Fitting a nanobody to a VWA domain-containing protein

The surface in question belongs to a VWA domain-containing protein, and it takes in a short stretch of helix, neighbouring strands and loops from both ends of the chain. It mixes hydrophobic side chains with polar groups. The binder is a nanobody of 113 residues, numbered sequentially along its chain. All structures and binding changes here are computed by a model, and none is measured.

The target: MQKPARFLVIIDAGGSMVARLFDDTRALVSEIDASTEEVAVMTAALTPTRTALDADWDEALQGHSRAERAGAEVYTLDV

The starting nanobody: QVQLVESGGGLVQPGRSLRLSCAASGYLSSITFLAWYRQAPGKQRELVASILSNGRAGYADSVKGRFTISRDNGKNTVYLQMNSLKPEDTAVYYCNVNGKSYWGQGTQVTVSS

Backbone model:
Amino acid sequence: MQKPARFLVIIDAGGSMVARLFDDTRALVSEIDASTEEVAVMTAALTPTRTALDADWDEALQGHSRAERAGAEVYTLDV
Amino acid sequence: QVQLVESGGGLVQPGRSLRLSCAASGYLSSITFLAWYRQAPGKQRELVASILSNGRAGYADSVKGRFTISRDNGKNTVYLQMNSLKPEDTAVYYCNVNGKSYWGQGTQVTVSS
Repeated sequence: MQKPARFLVIIDAGGSMVARLFDDTRALVSEIDASTEEVAVMTAALTPTRTALDADWDEALQGHSRAERAGAEVYTLDV
Repeated sequence: QVQLVESGGGLVQPGRSLRLSCAASGYLSSITFLAWYRQAPGKQRELVASILSNGRAGYADSVKGRFTISRDNGKNTVYLQMNSLKPEDTAVYYCNVNGKSYWGQGTQVTVSS
């Protein structure tokens, strides 16, 4: 059974928005294709907890360029 | 794989309410992103409301204050309460999980005088 998502990460990947869900070990749970408008709906009540350039997130986001990782927004989901 | 079936649509007059249901065949509590989309004839499908596993919800500007998304994990059901309906809300409504490309038949909502 898949672990619950703990983090929502929003990445601007060259003009496309990617929303990714990660569990408490920062393993990918799901990837959500979304427009900028749809991301706004997803995140409307959330506050980002940090920009994802620390070592824990740098490894988790290896599929993205350094610039994309620098601009990523990380949201912590209440459990 | 989770399968979703939408219901609750109908023909209603402006200003009235409808409650849509989305019945899931899997464990809804393991699914972190649930959403209602709608598609009017000749338009692109648009996200109307979303709800995360923590219960937080987001809404498109066109429906804020009128629509409410909720989930009941005990009944494996996602709901969309639609109040103060307008003709512009006329569309086929779909529920979706985690943004996946699998879509059901949807449920038709028609708001007309």

Each design mutates the baseline, the best sequence so far, and is compared with it. At the outset, the model cannot place the nanobody reliably on the target.

The first design combines A57I in CDR2 with N98Y and G99K in CDR3, none of which has known contacts to lose. Together they seem to diminish predicted affinity. The placement stays uncertain, so no contact explains the drop.

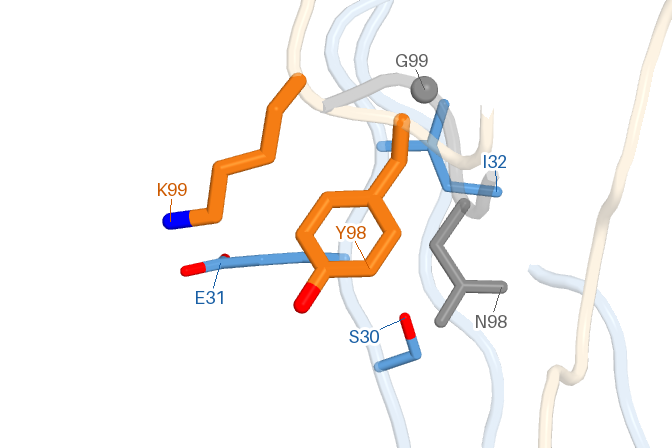
N98Y and G99K near the target's Ser30, Glu31 and Ile32, with the old binder overlaid on the new pose, old side chains gray, new ones orange and target residues blue. In every panel, a dashed line is a polar contact in that particular model; the discussion ignores those that don't recur across predictions.

N98R changes the same unplaced asparagine on its own. Scored against the baseline, its predicted binding is worse. Again there is no dependable structure to say why.

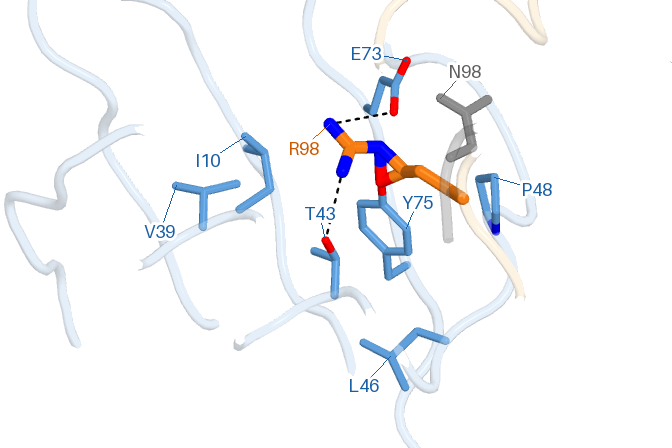
N98R near the target's Thr43, Leu46 and Tyr75, with the old binder overlaid on the new pose.

N54Y and R56K alter two CDR2 residues with no established partners. The modelled grip tightens, and this becomes the baseline. A defined complex appears, with Tyr54 against the target's Val79 and Lys56 against its Ala45. Either mutation could be responsible.

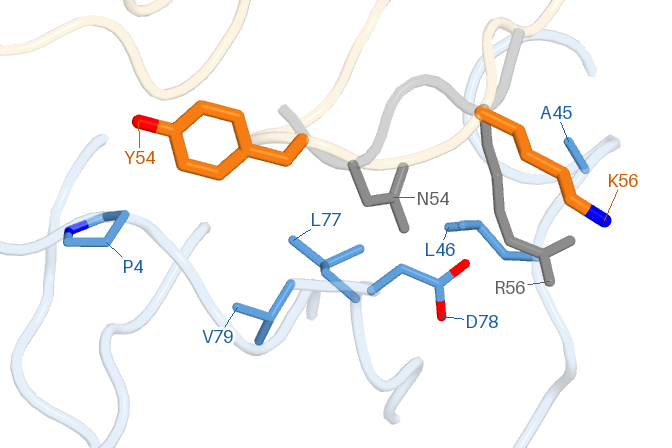
N54Y and R56K with the target's Ala45, Leu46 and Val79.

S30M replaces a CDR1 serine that hydrogen bonds to the backbone of the target's Gln2, while Y59I replaces a CDR2 tyrosine that grazes its Val41. The outcome is a predicted loss of binding, and the placement becomes uncertain again. Methionine cannot reproduce the hydroxyl's bond, though Y59I may also be at fault.

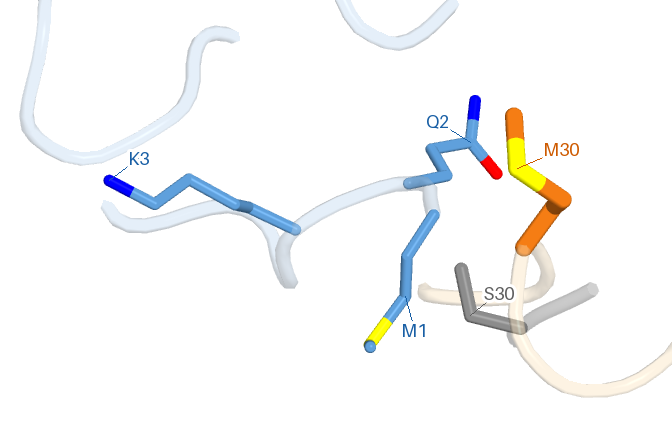
S30M overlaid on the earlier pose, near the target's Met1, Gln2 and Lys3.

S50R replaces a CDR2 serine that only brushes the target's Val41 and Met42. It seems to enhance predicted affinity, and it is kept. Arg50 lies against both residues and hydrogen bonds to the backbones of Val41, Met42 and Ala44. Arginine probably suits this spot because carbonyls at a helix end welcome its long reach and several hydrogen-bond donors. The nanobody also shifts. Its Thr32 gains a bond to the backbone of the target's Ala5, its Phe33 moves from the target's Ile32 to Leu21, and its Leu52 leaves Leu21.

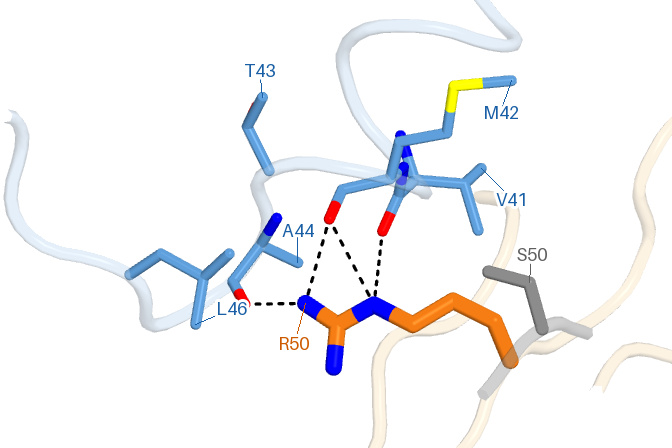
S50R with the target's Val41, Met42 and Ala44.

L52M changes the CDR2 leucine resting against the target's Leu77. Compared with the baseline, its predicted binding is far worse, and the model loses track of the placement. Both side chains are hydrophobic, so leucine's branched shape may be what matters.

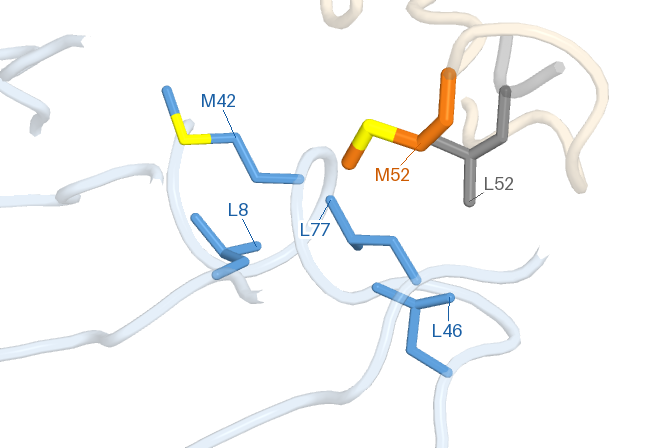
L52M with the target's Met42, Leu46 and Leu77.

R50V, G58N and N98S come next. Arg50 holds the target's helix end, Gly58 skims its Val41 and Ala44, and Asn98 meets its Leu21 and Val29 while making a main-chain bond to its Ser30. The modelled grip loosens sharply, leaving no reliable complex. Valine cannot supply arginine's hydrogen bonds, a plausible cause that these three simultaneous changes cannot establish.

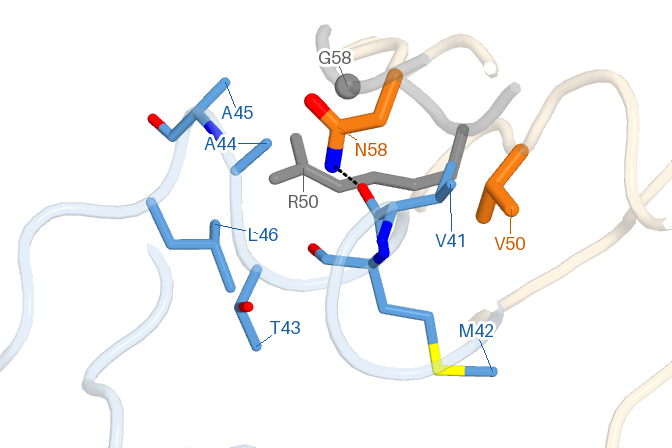
R50V and G58N with the target's Val41, Met42 and Ala44.

T32S trims a methyl group from the CDR1 threonine that bonds to the backbone of the target's Ala5 and touches Ala5 and Leu77. The outcome is no real change in predicted binding, so threonine stays. Serine keeps both Ala5 interactions and gives up Leu77, suggesting that this last contact is dispensable.

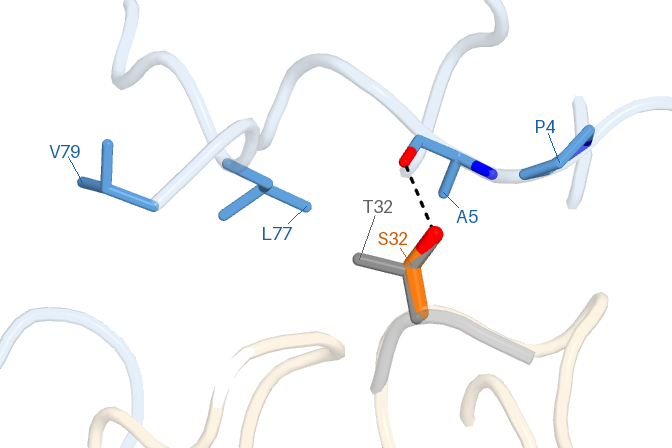
T32S with the target's Ala5 and Leu77.

T32E revisits that threonine, alongside S53N and G58K. Ser53 lightly touches the target's Asp78 and Val79, and Gly58 its Val41 and Ala44. The trio seems to diminish predicted affinity greatly, and the placement dissolves. All three side chains grow and two gain a charge, so crowding or poorly accommodated charge could be responsible.

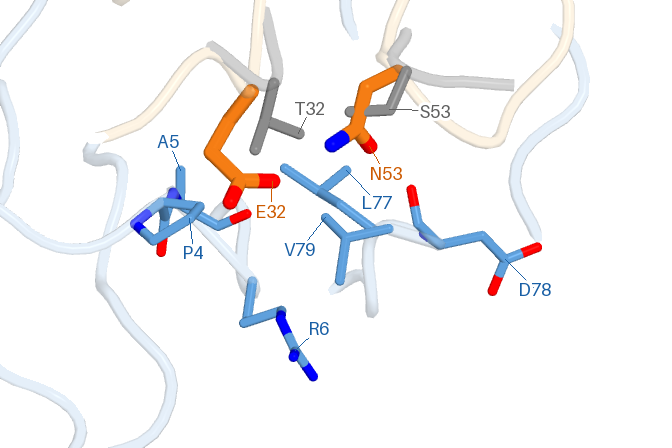
T32E and S53N overlaid on the earlier pose, near the target's Ala5, Asp78 and Val79.

T32W puts tryptophan alone into the threonine's place beside the target's Ala5 and Leu77. Its predicted binding is judged far worse than the baseline's, with no trustworthy structure. The ring is probably too bulky to preserve the close approach to Ala5.

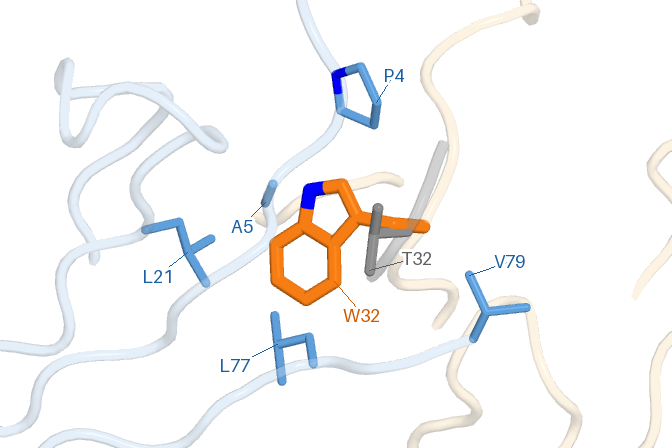
T32W with the target's Pro4, Ala5 and Leu77.

Y54N restores the original asparagine in place of a tyrosine that lies against the target's Val79 and bonds to its backbone. The modelled grip tightens, giving a new baseline. Asn54 merely grazes the target's Asp78, while the binder's Leu52 picks up the target's Leu46. The local contacts do not explain the gain, though the loop may settle better without the ring.

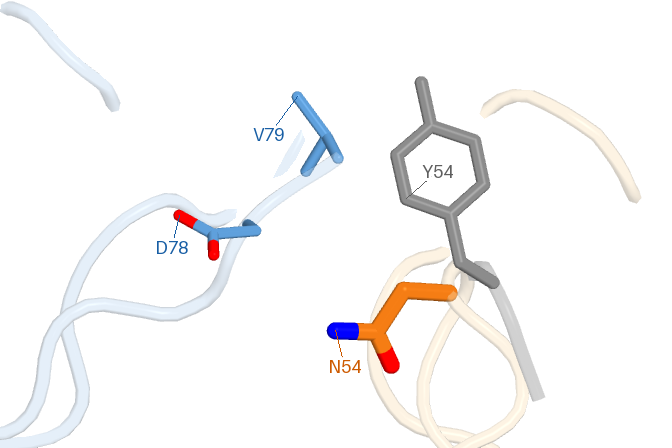
Y54N with the target's Asp78 and Val79.

K56E reverses the charge of a lysine in glancing contact with the target's Ala45 and Leu46. The outcome is essentially unchanged predicted binding, and lysine remains. Glutamate makes the same faint contacts, so charge appears to matter little here.

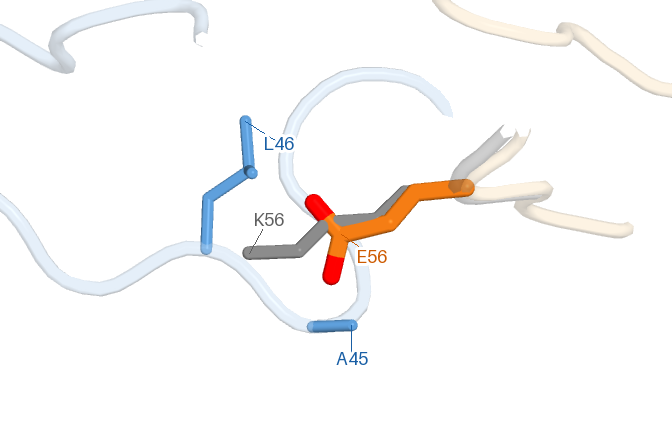
K56E with the target's Ala45 and Leu46.

N98T changes the asparagine that meets the target's Leu21, Val29 and Ser30. It seems to diminish predicted affinity. Thr98 only brushes the target's Ser30 and Ile32. The binder's Lys100 also loses its hold on Val29 and Ser30, and its Leu52 loses Leu46. Asparagine may help align CDR3 with this strand, which would fit the poorer showing of every design replacing it.

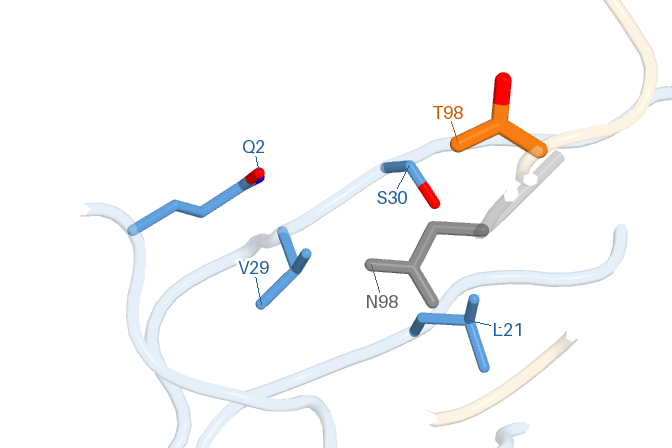
N98T with the target's Leu21, Val29 and Ser30.

T32N offers an amide in place of the threonine next to the target's Ala5 and Leu77. Against the baseline, its predicted binding is about equal, and it is not adopted. Asn32 trades close packing for hydrogen bonds to both residues' backbones. A small, neutral, polar side chain appears sufficient.

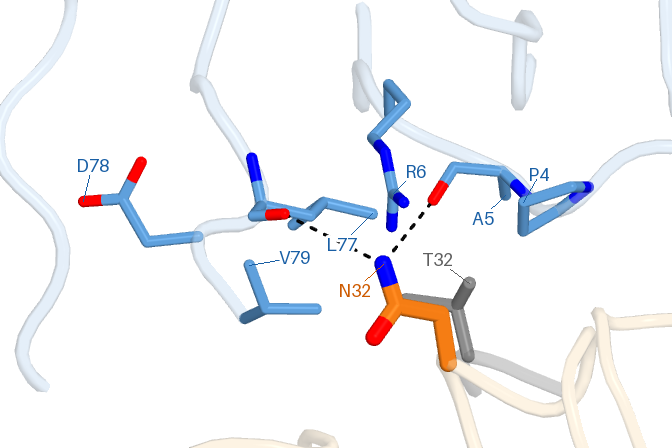
T32N with the target's Ala5 and Leu77.

N54Q lengthens the asparagine that skims the target's Asp78. The modelled grip stays much as it was, so asparagine remains. Gln54 settles against the target's Asp78 and Val79 and bonds to the Val79 backbone. As with tyrosine, extra contact at this chain end brings no evident reward.

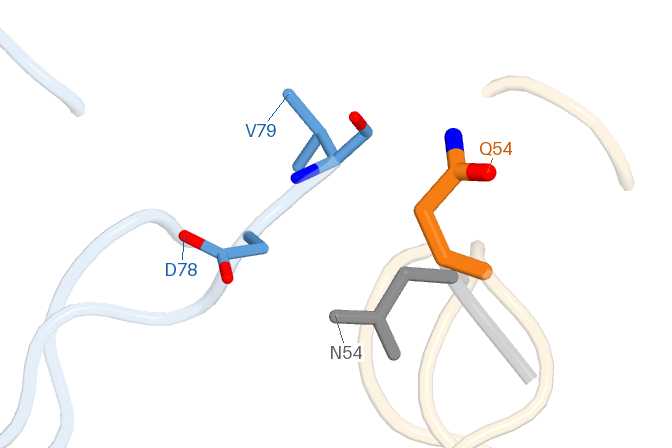
N54Q with the target's Asp78 and Val79.

F33I and L34M in CDR1 arrive with G99Y in CDR3. Phe33 sits against the target's Leu21 and Met42, Leu34 has no consistent partner, and Gly99 grazes the target's Glu31 and Ile32. The outcome is a large predicted gain in binding, and all three are carried forward. Tyr99 covers the target's Leu21, Ile32 and Met42, Ile33 meets its Leu21 and Leu77, and Met34 still makes no lasting contact. The binder's Leu52, Asn98 and Lys100 lose packing with Leu46, Val29 and Ser30, respectively. The smaller isoleucine may make room for tyrosine to cover this hydrophobic patch, but no design separates the contributions.

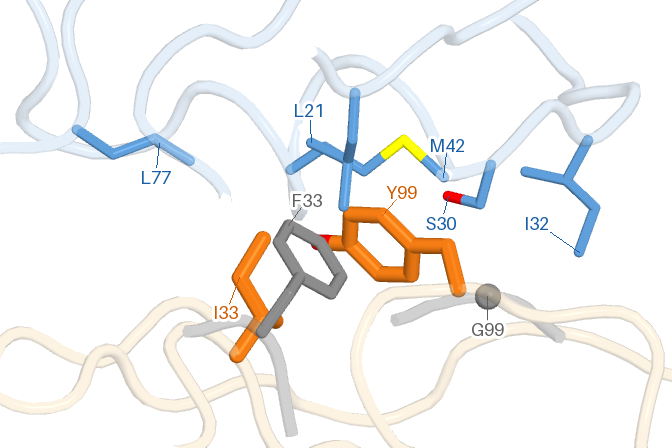
F33I and G99Y with the target's Leu21, Ile32, Met42 and Leu77.

L28F enlarges a CDR1 leucine with no regular target contact. It seems to leave predicted affinity intact, and the baseline stands. Phe28 just reaches the target's Met1, while the binder's Thr32 gains the target's Val79 and its Asn98 loses Leu21. The position is probably too peripheral to matter much.

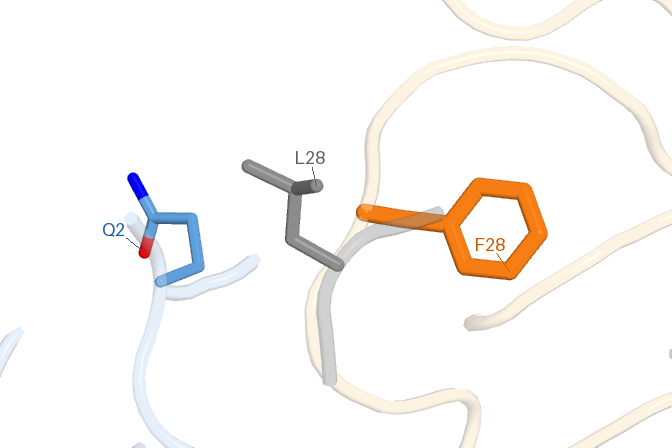
L28F near the target's Gln2.

The best design overall carries F33I, L34M, S50R, R56K and G99Y. Its predicted binding is far better than the start's, and its interface is modelled with confidence.

Its sequence: QVQLVESGGGLVQPGRSLRLSCAASGYLSSITIMAWYRQAPGKQRELVARILSNGKAGYADSVKGRFTISRDNGKNTVYLQMNSLKPEDTAVYYCNVNYKSYWGQGTQVTVSS

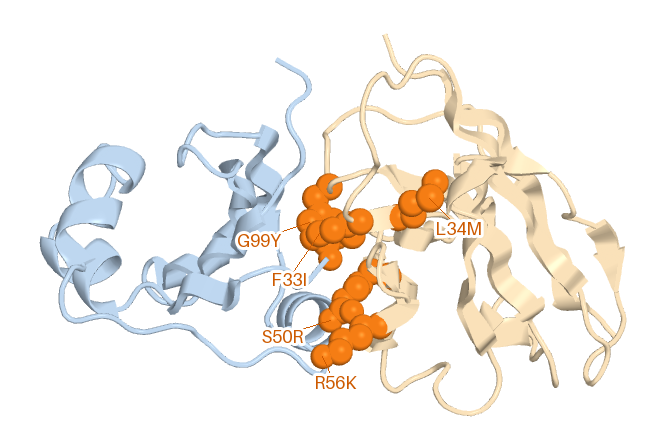
The final complex, with the target pale blue, the binder pale orange and side chains that differ from the start as orange spheres.

For this target, the predictions favor hydrophobic cover surrounded by hydrogen bonds to its backbone. The binder's Ile33 and Tyr99, supported only as a set with Met34, cover the target's Leu21, Ile32, Met42 and Leu77. Arginine at binder position 50 engages the helix end, while framework Leu47 lies along the target's Glu38, Val41 and Met42. In CDR3, Asn98 and Lys100 hold the strand at the target's Ser30 and Val29.

The predictions also favor threonine, serine or asparagine at binder position 32, leucine at 52, and an amide at 54, where the final asparagine bonds to the backbone of the target's Asp78. Positions 28 and 56 look tolerant. They argue against tryptophan at 32, methionine at 52, tyrosine at 54, and giving up Arg50 or Asn98.